Shaping an antibody against a loop-rich site on neuronal cell adhesion molecule

A surface made mostly of loops poses a mixed chemical problem. This site, on a fibronectin type-III domain of human neuronal cell adhesion molecule, sets a phenylalanine, leucines and prolines among asparagines, charged side chains and exposed backbone. A binder has to cover the oily groups while compensating the polar ones for the water it displaces.

Target sequence: APSSLKIVNPTLDSLTLEWDPPSHPNGILTEYTLKYQPINSTHELGPLVDLKIPANKTRWTLKNLNFSTRYKFYFYAQTSAGSGSQITEEAVTTVDEA

Starting antibody Fv: VH: EVQLVQSGAEVKKPGESLKISCKASGYTFTNNFIGWVRQMPGKGLEWMGIISLFNSLTRYSPSFQGQVTISADKSISTAYLQWSSLKASDTAMYYCARQIVGESGYDYWGQGTLVTVSS VL: DIQMTQSPSSLSASVGDRVTITCQASQDIDDDLNWYQQKPGKAPKLLIYDADTLQTGVPSRFSGSGSGTDFTLTISSLQPEDIATYYCQQEYRSTPWTFGQGTKVEIK

The two are predicted to dock like this:
Amino acid sequence: APSSLKIVNPTLDSLTLEWDPPSHPNGILTEYTLKYQPINSTHELGPLVDLKIPANKTRWTLKNLNFSTRYKFYFYAQTSAGSGSQITEEAVTTVDEA
Amino acid sequence: EVQLVQSGAEVKKPGESLKISCKASGYTFTNNFIGWVRQMPGKGLEWMGIISLFNSLTRYSPSFQGQVTISADKSISTAYLQWSSLKASDTAMYYCARQIVGESGYDYWGQGTLVTVSS
Amino acid sequence: DIQMTQSPSSLSASVGDRVTITCQASQDIDDDLNWYQQKPGKAPKLLIYDADTLQTGVPSRFSGSGSGTDFTLTISSLQPEDIATYYCQQEYRSTPWTFGQGTKVEIK
Repeated sequence: APSSLKIVNPTLDSLTLEWDPPSHPNGILTEYTLKYQPINSTHELGPLVDLKIPANKTRWTLKNLNFSTRYKFYFYAQTSAGSGSQITEEAVTTVDEA
Repeated sequence: EVQLVQSGAEVKKPGESLKISCKASGYTFTNNFIGWVRQMPGKGLEWMGIISLFNSLTRYSPSFQGQVTISADKSISTAYLQWSSLKASDTAMYYCARQIVGESGYDYWGQGTLVTVSS
Repeated sequence: DIQMTQSPSSLSASVGDRVTITCQASQDIDDDLNWYQQKPGKAPKLLIYDADTLQTGVPSRFSGSGSGTDFTLTISSLQPEDIATYYCQQEYRSTPWTFGQGTKVEIK
């Protein structure tokens, strides 16, 4: 599994994710899977988006997201031996950023 | 199939109010943006503003802030552009367009609504 | 606000010609640049997004390039149905997401 996942530089419609690659992968790292969905104020989940990210990345920016919206992230590595352990995180796109 | 169908052409006088509509079909309305674009006669495209259909939050171009209101009614899959007091300079074609959350560009456009404001 | 300047304002070219339209941003916008085609009397149509990615269903004679401040739309072999006005649009970070003034392409 990736050893960390953090959200940096949130803007009105973007969130940037950074992570460290798995220190002890089981097999050869082939890609990452990032899934995400919005959460409304009553904790209802919106549509799930499923992305694949190249194995050589440790940073990824999601663009054109909803404004002032909380997102839940599900993140894990893919290897020649299968999927690794999942990390979950949440972040919010901003309303106003000065 | 994805469609954005706009309300019909309008002929108005200065000072009158107007609300034009953009009705979406063929996709799930609430997880997209609807943008509004003005094209004055013989001129280029001008970005007016956008609404998030997930939470109804809006952003406006500074040129249009306070001049128009963008809104939506999710129950009937419809976005709106509204003036409280039209000016002759509001004479233009108005387009609505869809942007999928997480993607770039306006991939589907309405047919346009011609608004003519004259005495 | 980010201003987008297109060149030329208009052009005439023959069928089969290579046509190049440029778009310059007033600041670095990475690759957050879209191209639209608007035929006379019609709504705009998305051609290219993220500077160089061709929209589904768009003929391969269209291509985009550039990053930062300087962007190019190329039509490798102009066809009669390509008579239109072409617009660039930036989507960099914060609104407003402005259009260029347009480039009118005609056949001569």

Every structure and binding outcome here is a computational estimate, and none has been measured. Numbering runs sequentially along each chain, and antibody residues are labelled heavy or light. Each round is compared with the parent sequence, the best design so far.

Round 1. Would heavy N31Y/S104P be considered an affinity-maturing change? Prediction: yes, it matures affinity. Heavy N31 in CDR-H1 rests on target P47, and the broader tyrosine covers G46 too. In CDR-H3, heavy positions 103 and 104 lose their hydrogen bonds to target N64, while elsewhere heavy R59 gains a salt bridge to target D96. The gains may outweigh the losses, but neither swap can be credited alone. Both carry forward.

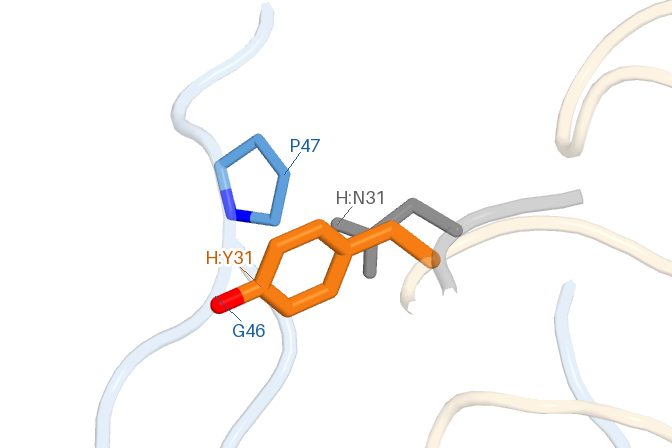
Heavy N31Y beside target G46 and P47, with the old side chain gray, the new one orange and target residues blue. Dashes in these pictures mark polar contacts in a single prediction; the text counts only contacts that most of the models share.

Round 2. True or false: the heavy L57I variant would outperform the parent sequence in binding. Prediction: false, the two would tie. Either isomer lies against target F67 from CDR-H2, so the branching seems unimportant. Leucine stays.

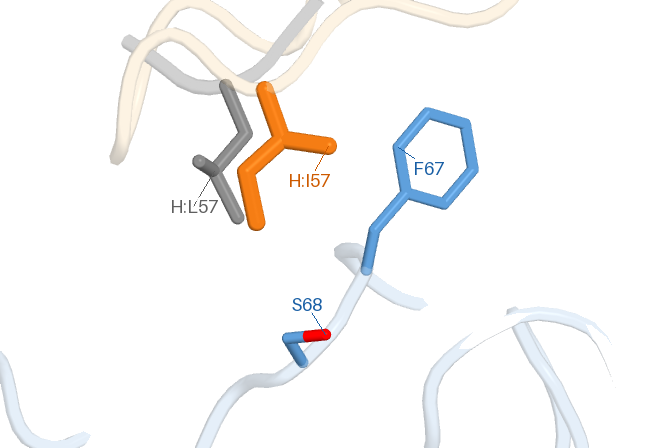
Heavy L57I with target F67 and S68.

Round 3. Pick the word for the heavy R59F/V101P variant's binding: stronger or weaker? Prediction: much weaker. In the parent sequence, heavy R59 in CDR-H2 touches target F67 and pairs with D96, while heavy V101 in CDR-H3 meets target L65. The variant cannot be placed reliably on the target, so contacts cannot apportion the blame. Both swaps are dropped.

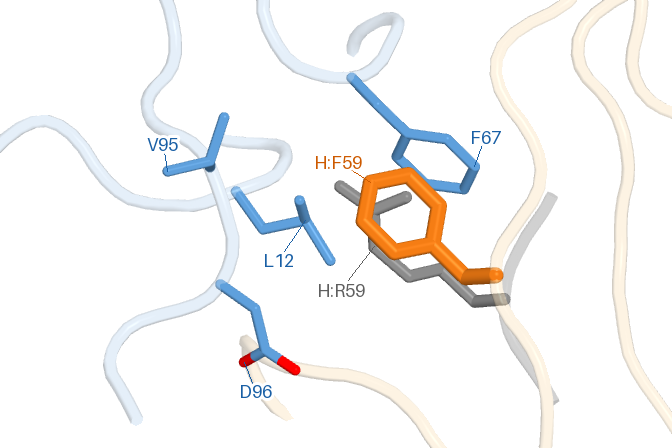
Heavy R59F with target L12, F67, V95 and D96.

Round 4. Claim: the light D30S variant and the parent sequence bind about equally. True or false? Prediction: true. This CDR-L1 aspartate only grazes target K63, and serine makes no lasting contact. Light D31 and D32 supply the salt bridges to that lysine, probably making a third acid dispensable. The swap is not kept.

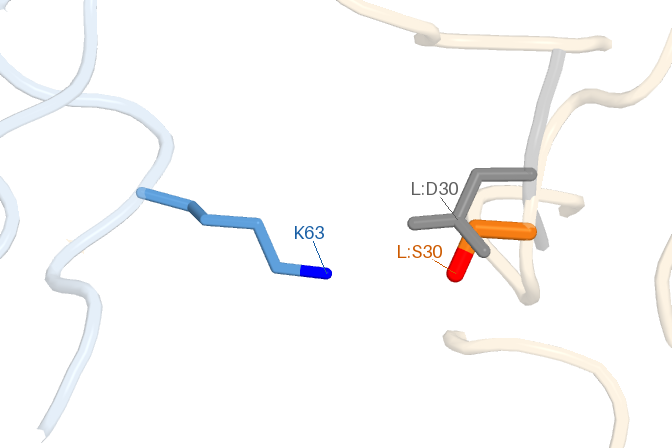
Light D30S with target K63.

Round 5. Does heavy F54G compromise recognition of the target? Prediction: no, recognition is essentially unaffected. The CDR-H2 ring covers target P38, I39, N40 and T69, whereas glycine merely brushes L45 and N66. Heavy N55 also loses its hydrogen bond to target T69. New contacts may compensate: heavy Y31 with target L45, light D32 with target K63, and light W97 with target D13. Phenylalanine stays.

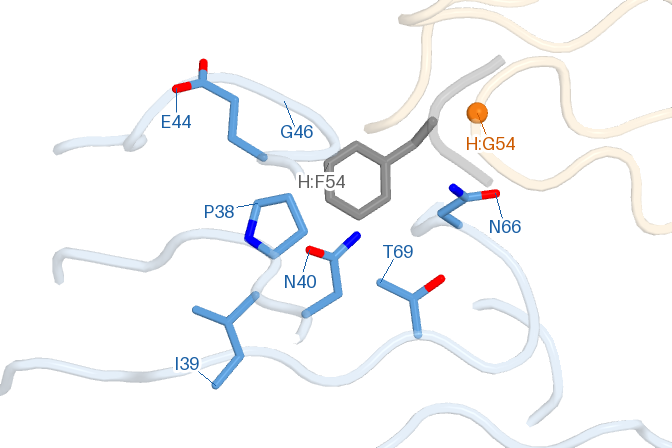
Heavy F54G with target P38, I39, N40, N66 and T69.

Round 6. Would heavy V101P alone count as affinity-maturing? Prediction: no, it erodes affinity. Valine's contact with target L65 gives way to glancing contact with N64 and N66. Proline also restricts the backbone and removes its amide hydrogen, which may suit CDR-H3 poorly. The swap is dropped.

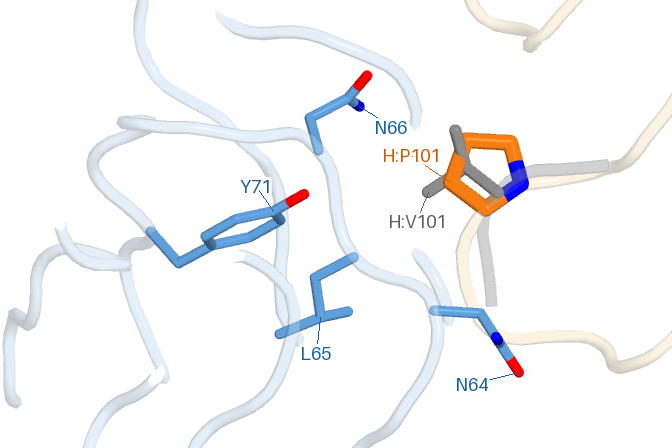
Heavy V101P with target N64, L65, N66 and Y71.

Round 7. True or false: heavy S52H/F54N would bind better than the parent sequence. Prediction: false, it would fall far short. Heavy S52 in CDR-H2 hydrogen-bonds to target N66 and sits against F67, while heavy F54 covers the patch around target P38. Histidine may crowd the serine's space, but no dependable bound structure emerges to show it. Neither swap is kept.

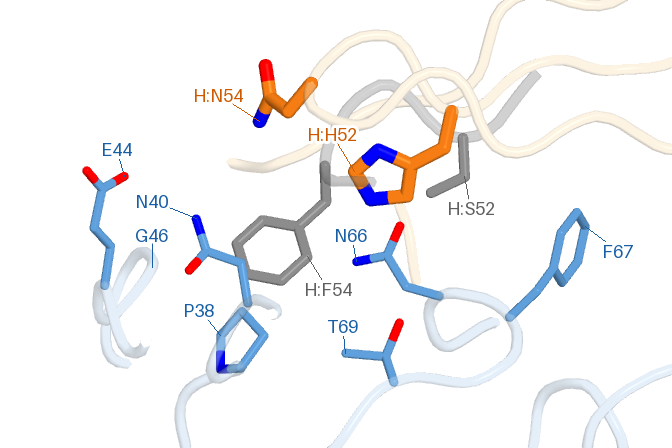
Heavy S52H/F54N laid onto the parent sequence's pose, with target P38, N40, N66, F67 and T69.

Round 8. Is binding stronger or weaker with heavy S52N? Prediction: weaker. Serine's contacts with target N66 and F67 vanish, asparagine finds no stable partner, and the antibody sits differently. Being able to hydrogen-bond is apparently not enough here. The parent sequence stands.

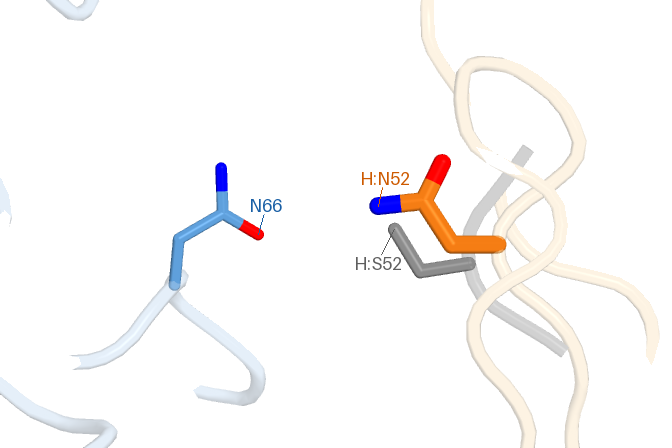
Heavy S52N with target N66, the old binder laid onto the new pose.

Round 9. Claim: heavy S52D binds about as well as the parent sequence. True or false? Prediction: false, the variant binds better. Aspartate keeps the hydrogen bond to target N66 and adds one to the F67 backbone. Heavy Y31 gains a backbone hydrogen bond to target N66, and heavy F54 reaches target L45 and G46, although heavy F33 leaves target L65. Aspartate resembles asparagine in size, so its paired acceptor oxygens probably make the difference. The swap carries forward.

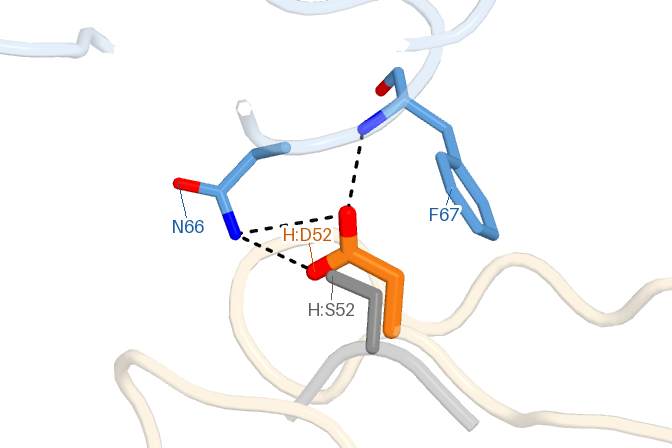
Heavy S52D with target N66 and F67.

Round 10. Does heavy E103K compromise recognition? Prediction: no, recognition is about the same. Both side chains only skim target N64, suggesting that charge matters little at this CDR-H3 position. Heavy N55 gains contact with target N40 and hydrogen bonds to the S41 and S68 backbone, without net benefit. Glutamate stays.

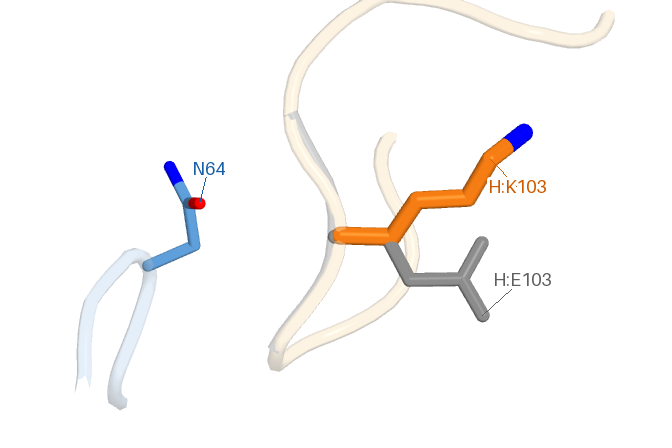
Heavy E103K with target N64.

Round 11. Would heavy F54K be an affinity-maturing swap? Prediction: no, it erodes affinity severely. Lysine keeps target P38 and N66 but gives up I39, N40, L45, G46 and T69. Hydrogen bonds from heavy Y31 to target N66 and heavy N55 to target T69 also go. Since glycine is tolerated in an earlier parent sequence, an unpaired charge may cost more than the missing ring. The swap is dropped.

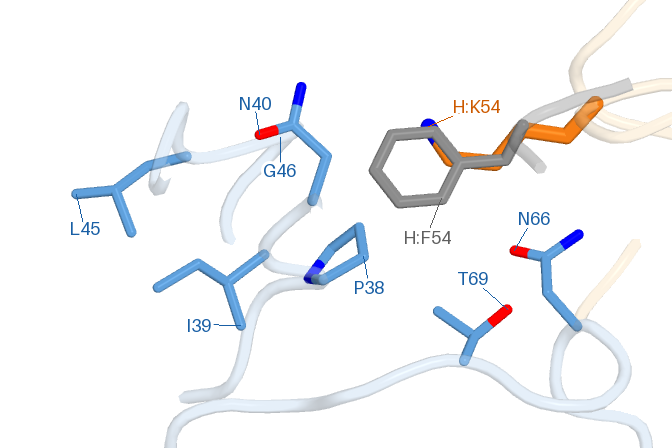
Heavy F54K with target P38, I39, N40, L45, G46, N66 and T69.

Round 12. True or false: heavy Y31N/L57E would outperform the parent sequence in binding. Prediction: false, it would underperform. Heavy N31 retains target P47 but loses G46 and the hydrogen bond to N66. Heavy E57 meets target F67 and S68, putting a charge beside a nonpolar ring. Either swap could be responsible, and neither is kept.

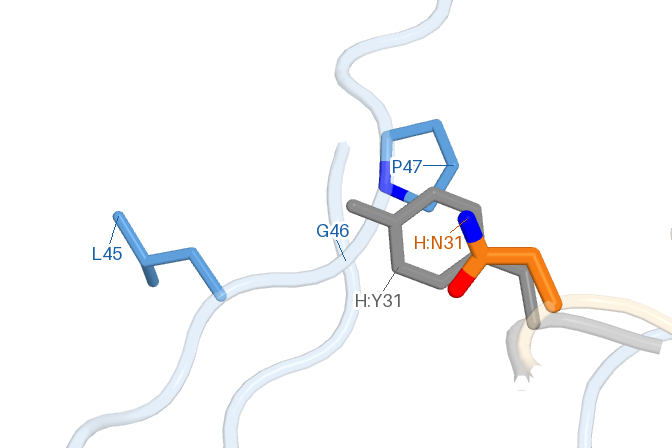
Heavy Y31N with target L45, G46 and P47.

Round 13. Pick the word for binding with heavy D52P: stronger or weaker? Prediction: far weaker. Proline still touches target F67 but cannot reproduce aspartate's hydrogen bonds to that residue's backbone and to N66. Heavy Y31 and F33 lose their hold on target N66 too, suggesting that aspartate helps organize its surroundings. Aspartate stays.

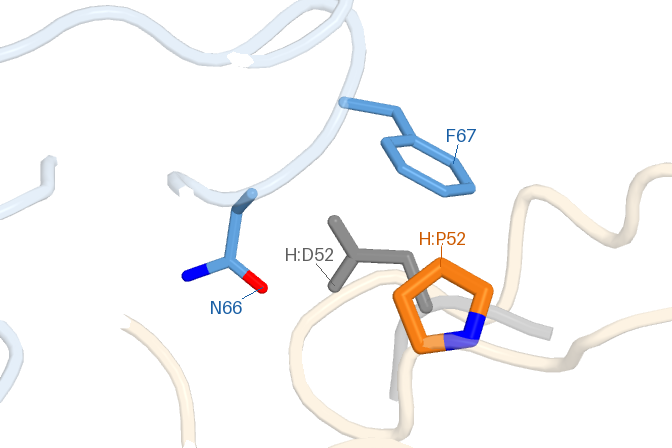
Heavy D52P with target N66 and F67.

Round 14. Claim: the heavy V101A variant and the parent sequence bind about equally. True or false? Prediction: false, the variant binds better. Valine leans on target L65 and N66, while alanine hardly reaches N64 and N66. Heavy N55 gains contact with target N40 and hydrogen bonds to the S41 and S68 backbone. Those same gains bring no benefit in round 10, so contacts are an incomplete explanation. A smaller side chain may let the loops settle without proline's constraints. The swap carries forward.

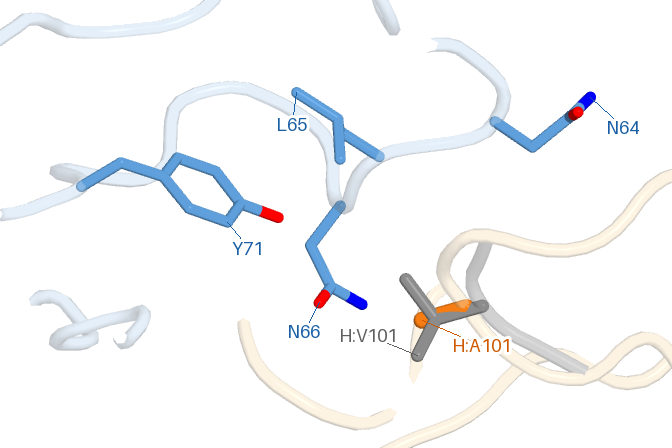
Heavy V101A with target N64, L65, N66 and Y71.

Round 15. Does heavy T58S/E103K compromise recognition? Prediction: yes, recognition suffers. Heavy position 58 in CDR-H2 has no persistent target contact either way, and heavy 103 still just skims target N64. Heavy N55 loses its bond to the target S68 backbone, while heavy P104 picks up target N64 and light R93 picks up target T11. These mixed shifts reveal no clear cause. Both swaps are dropped.

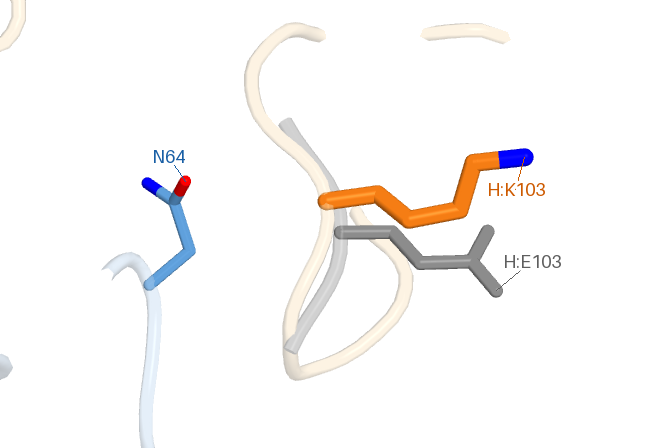
Heavy E103K beside target N64.

Round 16. Would light R93L be considered affinity-maturing? Prediction: no, affinity stays flat. This CDR-L3 position trades a faint touch on target D13 for contact with A98, at the end of the target sequence and perhaps too peripheral to matter. Arginine stays.

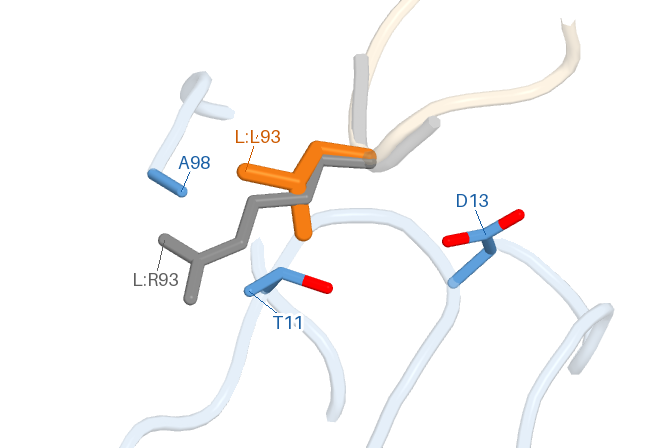
Light R93L with target T11, D13 and A98.

Round 17. True or false: heavy F54Y would bind better than the parent sequence. Prediction: false, it would underperform. Tyrosine holds target P38, N66 and T69 but loses I39, N40, L45 and G46. Heavy N55 also loses target N40 and its bond to the S41 backbone. The added hydroxyl may be too bulky or polar for this spot. The swap is dropped.

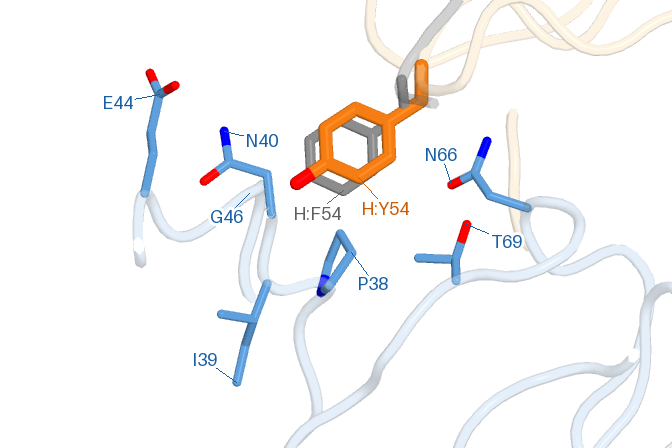
Heavy F54Y with target P38, I39, N40, G46, N66 and T69.

Round 18. Is binding stronger or weaker with heavy D52Y/R59L? Prediction: much weaker. The swaps remove the groups that hydrogen-bond heavy D52 to target N66 and F67, and heavy R59 to the target V95 backbone. Lost bonds and tyrosine's bulk are plausible causes, but the variant's placement is too uncertain to tell. Neither swap is kept.

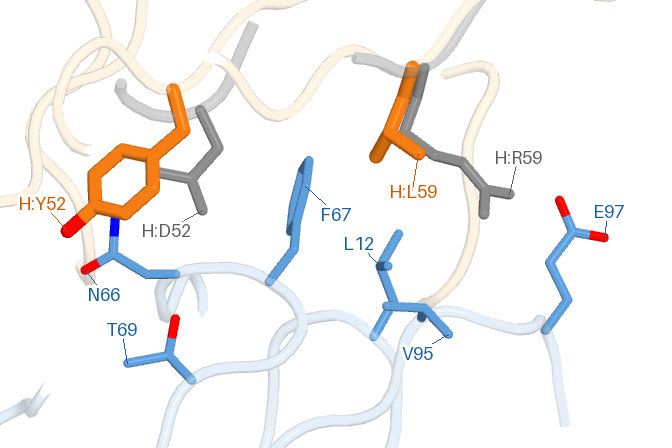
Heavy D52Y/R59L laid onto the parent sequence's pose, with target L12, N66, F67 and V95.

The best design overall is heavy N31Y/S52D/V101A/S104P, with the light chain unchanged. Its interface is modelled with confidence, and it is predicted to bind far better than the starting antibody.

Final sequence: VH: EVQLVQSGAEVKKPGESLKISCKASGYTFTYNFIGWVRQMPGKGLEWMGIIDLFNSLTRYSPSFQGQVTISADKSISTAYLQWSSLKASDTAMYYCARQIAGEPGYDYWGQGTLVTVSS VL: DIQMTQSPSSLSASVGDRVTITCQASQDIDDDLNWYQQKPGKAPKLLIYDADTLQTGVPSRFSGSGSGTDFTLTISSLQPEDIATYYCQQEYRSTPWTFGQGTKVEIK

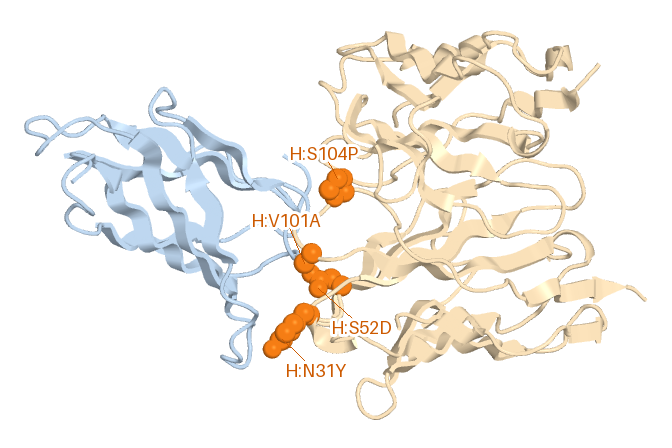
The whole final complex, with the target pale blue, the binder pale orange and side chains that differ from the start as orange spheres.

The predictions favor a binder centered on target N66 and F67. Heavy F33, I50, L57 and R59 join light W97 around the target's ring, while a short acceptor at heavy 52, aspartate being the best tried, hydrogen-bonds to target N66 and the F67 backbone. Heavy N55 supplies an amide for the neighboring loop backbone and target T69. Phenylalanine at heavy 54 covers the patch around target P38, although glycine ties with it in an earlier background.

Around that core, the favored design has heavy Y31 over target G46 and P47, a swap that arrives together with heavy P104. It also has a small alanine at heavy 101, a backbone hydrogen bond from heavy G102 to target N64, and acidic light D31 and D32 facing target K63. The predictions argue against asparagine or proline at heavy 52, lysine or tyrosine at heavy 54, and proline at heavy 101. Aromatic residues at heavy 52, glutamate at heavy 57 and hydrophobic replacements for heavy R59 also look risky, though they are tested only in paired swaps.